# Editing a nanobody against an Alphaproteobacteria toxin

The target is a toxin from Alphaproteobacteria: MRRLDFARAALADLDAIYRHSLTEFGEAQADHYAGMIDAAFQLLAEFPEAGVLVPDRVDGLRRRNVGAHAILYQALTNRVRIVRLLHQRMDPNRHL

The starting nanobody, numbered sequentially along its chain, is: QVQLQESGGGLVQAGGSLRLSCAASGGTSSIRLMAWFRQAPGKAREFAAGISVKTGSTDYEDSVKGRFTISRDNAKNTMYLQMNSLKPEDTAVYYCAASTSVVTVVTSSPENYNYWGKGTQVTVSS

Modelled complex:
Amino acid sequence: MRRLDFARAALADLDAIYRHSLTEFGEAQADHYAGMIDAAFQLLAEFPEAGVLVPDRVDGLRRRNVGAHAILYQALTNRVRIVRLLHQRMDPNRHL
Amino acid sequence: QVQLQESGGGLVQAGGSLRLSCAASGGTSSIRLMAWFRQAPGKAREFAAGISVKTGSTDYEDSVKGRFTISRDNAKNTMYLQMNSLKPEDTAVYYCAASTSVVTVVTSSPENYNYWGKGTQVTVSS
Repeated sequence: MRRLDFARAALADLDAIYRHSLTEFGEAQADHYAGMIDAAFQLLAEFPEAGVLVPDRVDGLRRRNVGAHAILYQALTNRVRIVRLLHQRMDPNRHL
Repeated sequence: QVQLQESGGGLVQAGGSLRLSCAASGGTSSIRLMAWFRQAPGKAREFAAGISVKTGSTDYEDSVKGRFTISRDNAKNTMYLQMNSLKPEDTAVYYCAASTSVVTVVTSSPENYNYWGKGTQVTVSS
């Protein structure tokens, strides 16, 4: 099981997702959605190659969907680095 | 504003044990993660152990796994690090760290923690 590491932009994405969920749906739903995202991070820590490679890149960036968002991450030798969380309709290559 | 106070450091013989404490105060309901980092002379600060406040899940640096145990008393807002079978290479300043981001999965990067204690010295003599 590899260790998780978060880029600053990924932490900002998570904060924004939580604040939006809290405002629109209340605390219970925001916490539930955050829990779904955390479970997806744990899955990636256990199975780093579970996400699909993002096409047209050389940096090994992978994508795994959770709810309405995509987790963009790298499966590194000793860790899984969470790079961004983007809404599923967003093009990763335009929003990295 | 979260404040963190470490205690329990000191001098110990190799093979011995120490228990570190980190008491958290101020704004503690927002803490999602707590961790111990350590810094040996001339080295970068490195992750030793972490705990998720919400889930109780723990993680450890490989060099301390099986020897160190992190735990937390939620009622006292206090985190502990039980350090057994201490080695001279465990000599370092040990820092308590906390994160108030929404992430509840333990992370090993110091930049993912936004509150820090002043540190407590642990010295293991051979």

Nothing here is measured in a lab: every structure and outcome is a computed prediction.

1. What's the predicted binding verdict on editing the binder's Val102 to Leu and Thr107 to Gln? Unfavorable: weaker binding. In the parent (the best design so far), these CDR3 residues touch the target, Val102 at Leu14 and Tyr18, and Thr107 at Phe6. The variant cannot be placed reliably, and neither edit can be singled out.

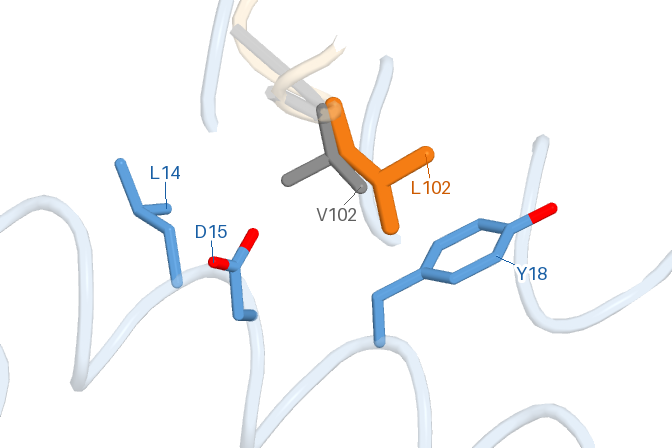
Val102 to Leu, overlaid on the parent's pose, with the old side chain gray, the new one orange, and target Leu14, Asp15 and Tyr18 blue. Here and below, any dashes link polar atoms that lie close in one sampled model; a bond that most other predictions lack is treated as absent in the text.

2. True or false: Val105 to Ile changes binding very little? False; predicted binding improves, and the edit is kept. Both side chains meet target Leu4 and Asp38, but isoleucine touches Phe41 where valine touches Gln42. Its extra carbon probably fills this partly hydrophobic patch better.

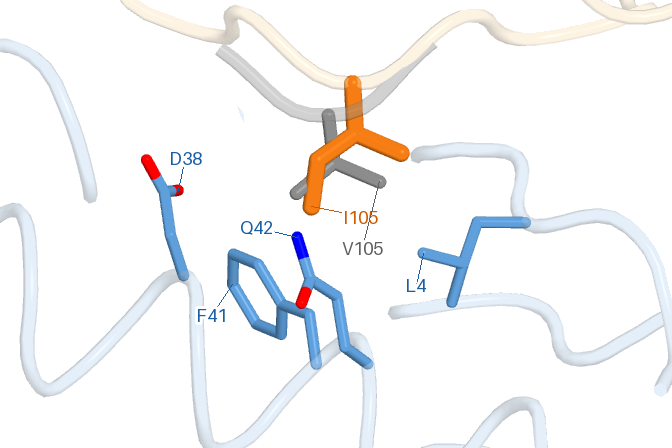
Val105 to Ile beside target Leu4, Asp38, Phe41 and Gln42.

3. Does the version with Ser101 to Phe and Ser108 to Gly improve on the parent? Yes, predicted binding improves greatly, and both edits carry forward. Phe101 rests against target Leu11, which serine only grazes. Gly108 largely lets go of target Arg3, while binder Thr107 regains a hydrogen bond to the target's Leu4 backbone. Covering the nonpolar leucine plausibly helps, though either edit could contribute.

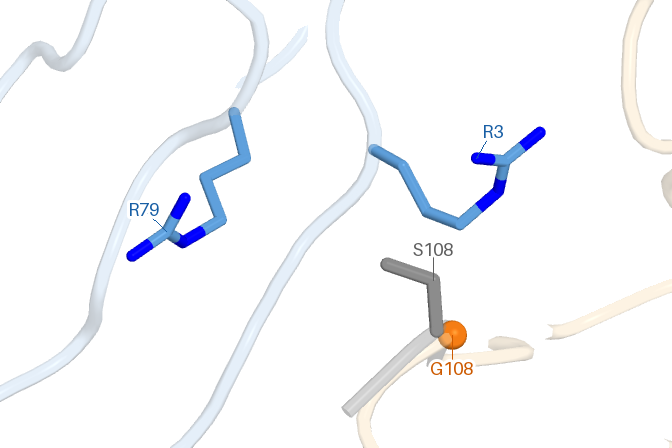
Ser108 to Gly, with target Arg3 and Arg79.

4. Do Val102 to Gly and Asn112 to Ser push predicted affinity up or down? Far down, with no dependable binding pose. Glycine removes the side chain lying against target Leu14, Asp15 and Tyr18. Serine may be too short to copy asparagine's hydrogen bond to the backbone of target Phe6.

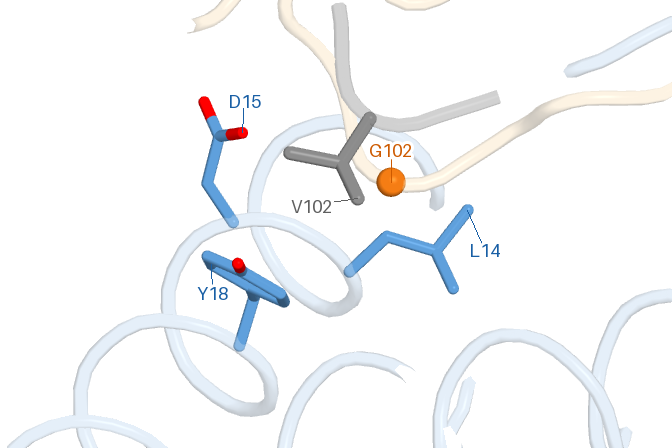
Val102 to Gly near target Leu14, Asp15 and Tyr18.

5. True or false: a variant with Asp59 to Gln, Ile105 to Tyr, Val106 to Gln and Glu111 to Gln would outperform the parent? False, it is predicted to fall far short, and its placement is uncertain. Neutral glutamine cannot keep Asp59's salt bridge to target Arg3, and tyrosine may crowd the patch around target Leu4. Any relief from removing Glu111's negative charge near target Asp5 seems insufficient.

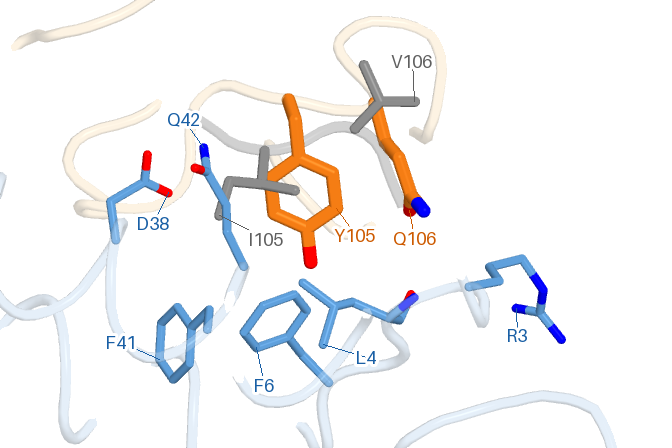
Ile105 to Tyr and Val106 to Gln, with target Arg3, Leu4, Asp38 and Phe41.

6. What's the verdict on Phe101 to Met, Thr104 to Ile, Ile105 to Leu and Asn112 to His? Unfavorable: much weaker predicted binding. Isoleucine lacks the hydroxyl that Thr104 offers target Asp38, and histidine may not reproduce Asn112's bond to target Phe6. Without a trustworthy pose, these remain guesses.

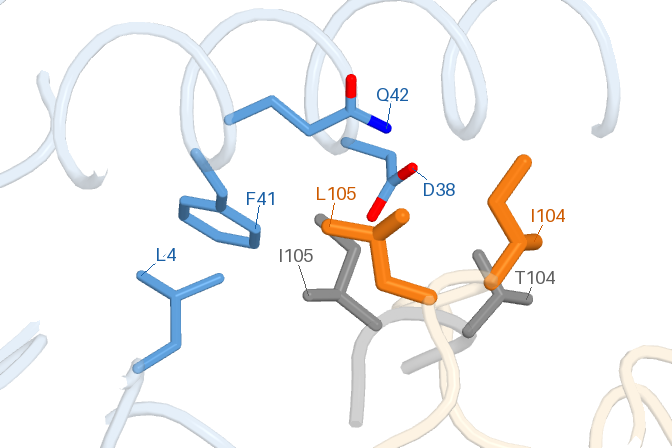
Ile105 to Leu and Thr104 to Ile near target Leu4, Asp38, Phe41 and Gln42.

7. True or false: Val102 to Leu with Thr104 to Asp leaves binding nearly unchanged? False; modelled binding improves, making this the new parent. Leu102 keeps only target Tyr18 of valine's partners, and Asp104 trades a hydrogen bond with target Asp38 for a like charge beside it. Both look like costs, so the contacts don't explain the gain.

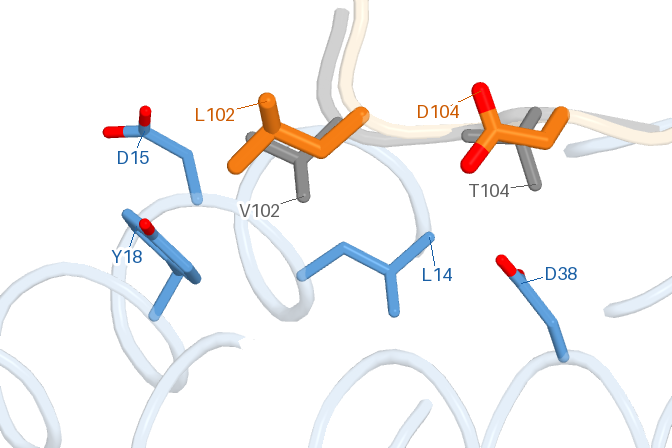
Val102 to Leu and Thr104 to Asp, with target Leu14, Asp15, Tyr18 and Asp38.

8. Do Phe101 to Asn and Ser109 to Gly improve on the parent? No, predicted binding declines. Asn101 still meets target Leu11, but a polar amide is probably a poorer partner for leucine than an aromatic ring. Gly109 also gives up most of serine's contact with target Asp5.

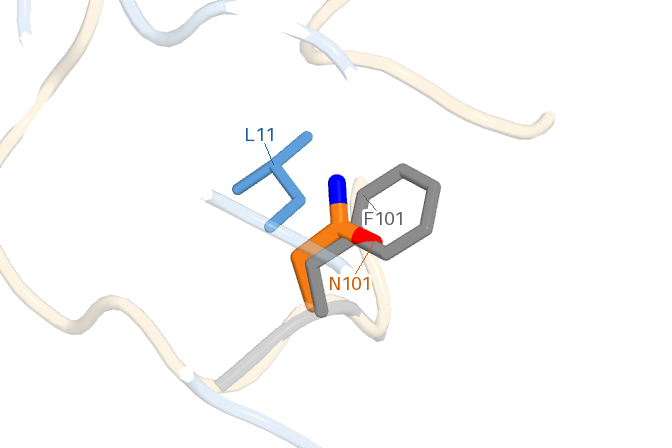
Phe101 to Asn beside target Leu11.

9. Which way do Phe101 to Ser, Leu102 to Val, Asp104 to Asn and Ile105 to Val push expected affinity? Down. Asn104 replaces the charge mismatch at target Asp38 with a hydrogen bond, but Ser101 scarcely reaches target Leu11 and Val105 loses target Phe41. The lost hydrophobic contact may outweigh the new bond.

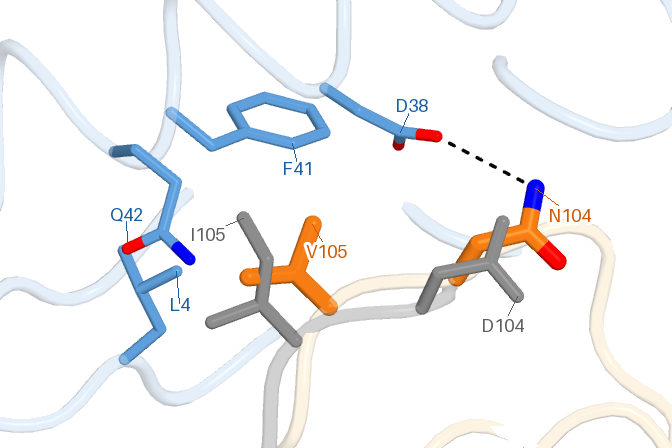
Ile105 to Val and Asp104 to Asn near target Leu4, Asp38, Phe41 and Gln42.

10. True or false: Asp59 to Thr with Asn112 to Ser would beat the parent? False, predicted binding is far weaker, and no convincing complex emerges. The parent uses these side chains for the salt bridge to target Arg3 and the hydrogen bond to target Phe6, so the edits probably loosen two holds on the same strand.

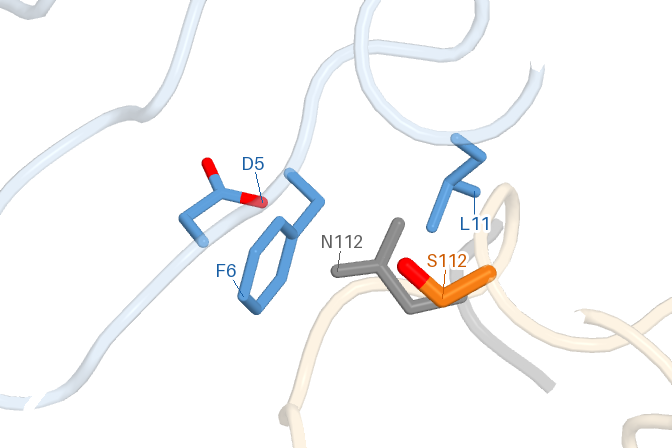
Asn112 to Ser, with target Asp5, Phe6 and Leu11.

11. What's the verdict on Phe101 to Ile, Leu102 to Val, Ile105 to Val and Gly108 to Ser? Unfavorable: much weaker computed binding. Ile101 still touches target Leu11, while Val105 loses target Phe41. Yet Ser108 adds a backbone hydrogen bond with target Leu4, and binder Asp62 gains a salt bridge to target Arg3. The contacts don't account for so large a drop.

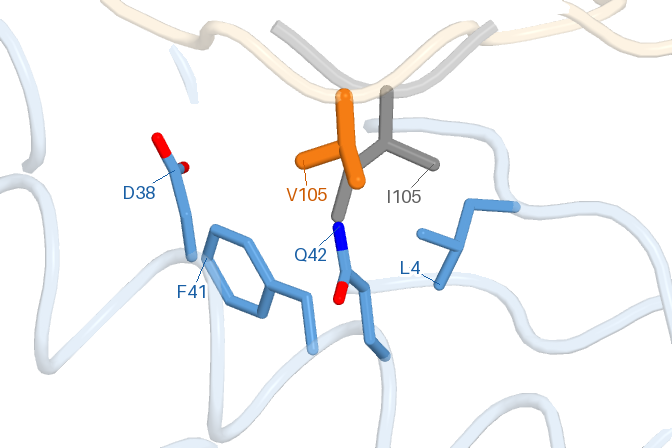
Ile105 to Val beside target Leu4, Asp38, Phe41 and Gln42.

12. True or false: Leu102 to Val alone changes predicted binding very little? True, and the parent stays. Either side chain leans on target Tyr18. This suggests that the gain in trial 7 comes mainly from Asp104, despite the nearby negative charge on the target.

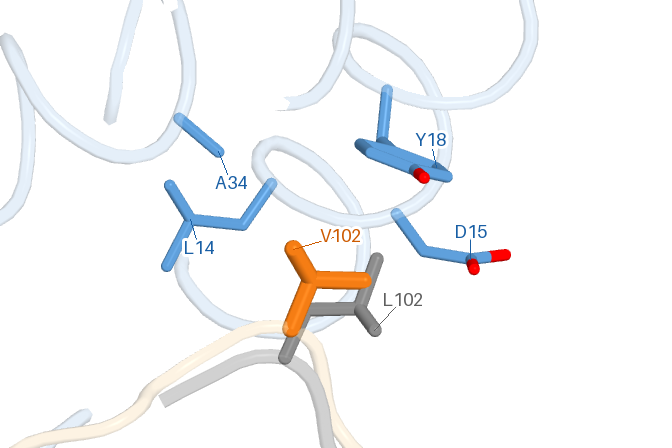
Leu102 to Val near target Leu14, Asp15, Tyr18 and Ala34.

13. Does combining Leu33 to Ile, Leu102 to Val, Gly108 to Tyr and Ser109 to Val improve binding? Yes, predicted binding improves, and all four edits are kept. Tyr108 lies against target Arg3, which glycine only brushes, and Val102 adds contact and a backbone hydrogen bond with target Asp15. Val109 stays on target Asp5, while residue 33 has no consistent contact before or after. Aromatic rings pair well with arginine's flat charged group, but Tyr108's contribution is not isolated.

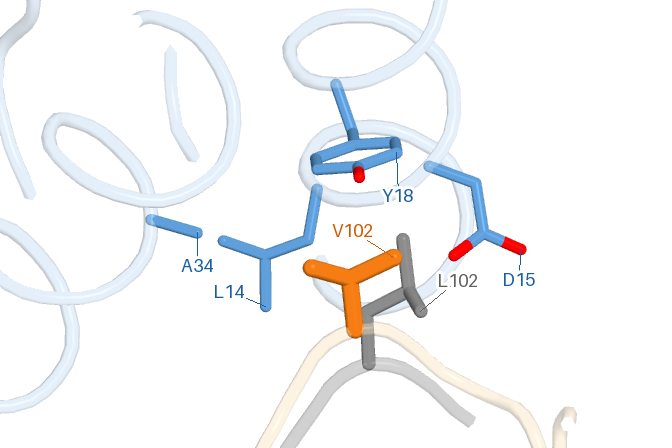
Leu102 to Val, with target Leu14, Asp15, Tyr18 and Ala34.

14. Do Arg32 to Phe, Phe101 to Tyr, Val103 to Trp and Val109 to Trp move modelled affinity up or down? Sharply down, leaving the pose unresolved. The parent's compact Val103 and Val109 sit against target Phe6 and Asp5, respectively. Tryptophans may not fit there, although the other edits could also hurt.

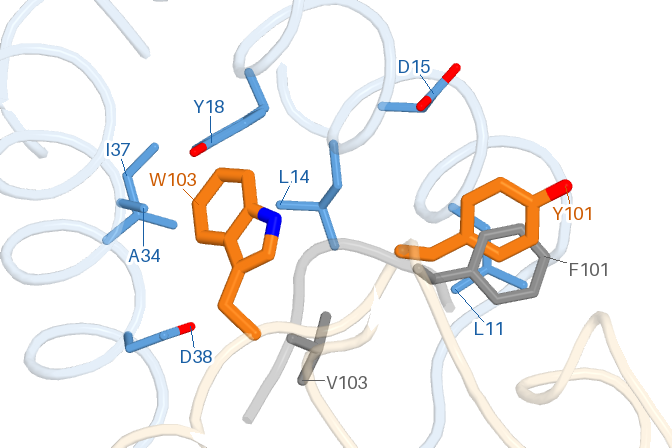
Val103 to Trp and Phe101 to Tyr, with target residues including Leu11, Leu14, Tyr18 and Ile37.

15. True or false: Val102 to Phe with Tyr108 to Ser would outperform the parent? False, it is expected to bind far more weakly. Phe102 still touches target Asp15 and Tyr18 but loses the backbone hydrogen bond to Asp15, and Ser108 hardly reaches target Arg3. Either loss could matter.

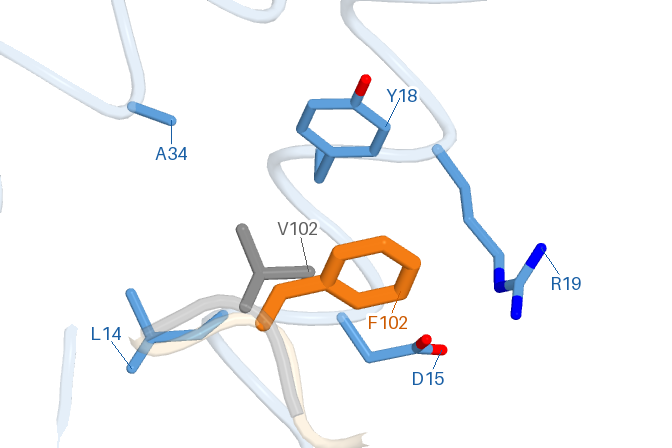
Val102 to Phe near target Leu14, Asp15, Tyr18, Arg19 and Ala34.

16. What's the verdict on Asp59 to Gly, Val102 to Met, Ile105 to Glu and Asn112 to Asp? Unfavorable: far weaker predicted binding, with no reliable placement. Glycine cannot form the salt bridge to target Arg3, and glutamate brings charge to a position facing target Leu4, Phe41 and acidic Asp38. Aspartate also lacks the hydrogen bond donor that Asn112 likely offers the target's Phe6 backbone.

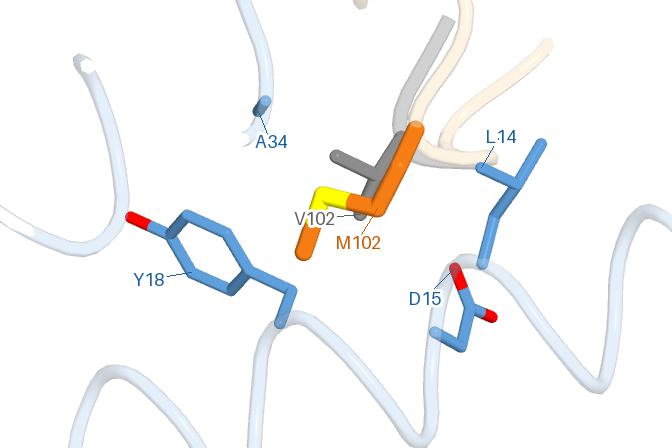
Val102 to Met, overlaid on the parent's pose, with target Leu14, Asp15, Tyr18 and Ala34.

17. True or false: Tyr108 to Phe makes little difference to computed binding? True, so Tyr108 stays. Both rings rest on target Arg3, suggesting that the hydroxyl is dispensable. Binder Asp59 loses its salt bridge to Arg3 at no evident cost, so that bridge may not be essential here.

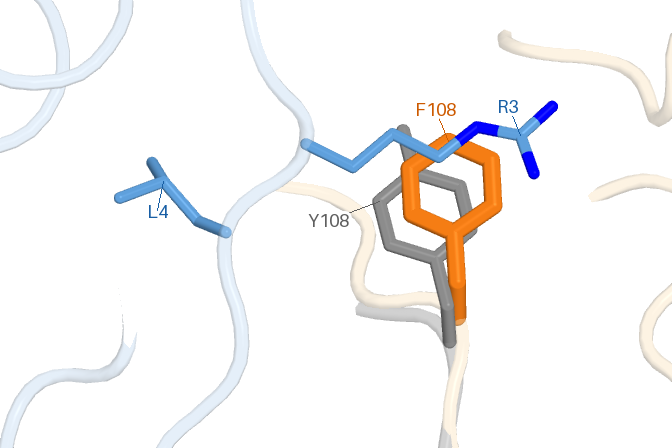
Tyr108 to Phe beside target Arg3 and Leu4.

18. Does the version with Tyr108 to Ser and Asn112 to Asp bind better than the parent? No, predicted binding declines steeply, and the binder's position becomes uncertain. The edits remove the ring on target Arg3 and the amide bonded to target Phe6, plausibly weakening the grip along that strand.

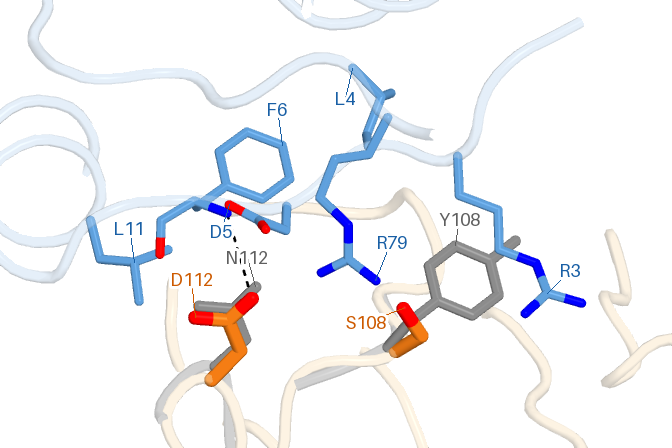
Asn112 to Asp and Tyr108 to Ser, with target Arg3, Leu4, Asp5, Phe6 and Leu11.

The best design comes from trial 13 and is predicted to bind far better than the start, in a confidently modelled complex. It differs from the start by Ile33, Phe101, Asp104, Ile105, Tyr108 and Val109.

Its sequence is: QVQLQESGGGLVQAGGSLRLSCAASGGTSSIRIMAWFRQAPGKAREFAAGISVKTGSTDYEDSVKGRFTISRDNAKNTMYLQMNSLKPEDTAVYYCAASTFVVDIVTYVPENYNYWGKGTQVTVSS

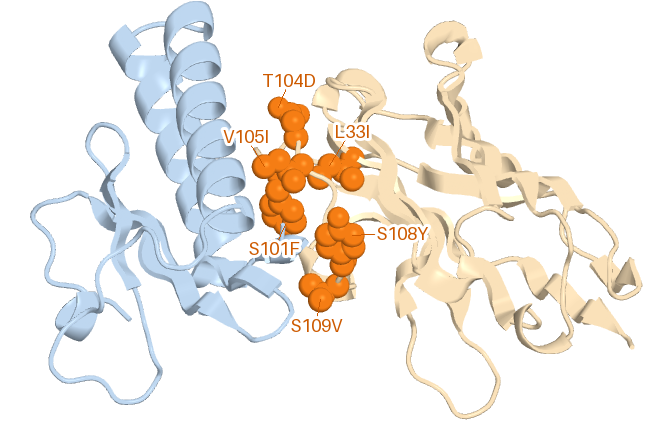
The final complex, with the target pale blue, the binder pale orange, and side chains that differ from the start as orange spheres.

Along the target strand from Arg3 to Phe6, the predictions favor polar anchors backed by close packing. Binder Asp59 and a Tyr or Phe at 108 meet Arg3, compact Val109 meets Asp5, and Val103, Thr107 and Asn112 gather around Phe6. Every variant replacing Asn112 or Asp59 fares far worse, though each carries other edits too. Nearby, binder Glu111 forms a salt bridge with target Arg81.

Against the target's helices, the predictions favor hydrophobic side chains of suitable size: Phe101 on target Leu11, Val or Leu at 102 on target Tyr18, and Ile105 reaching target Phe41. Ile105 is the only gain shown by a lone edit. Binder Asp104 also appears favored, for reasons the contacts leave open.

On the evidence of combined edits, the predictions disfavor replacing the binder's Phe101, returning to serine at 108, using glycine or phenylalanine at 102, putting a negative charge or an aromatic ring at 105, and placing tryptophans at 103 and 109.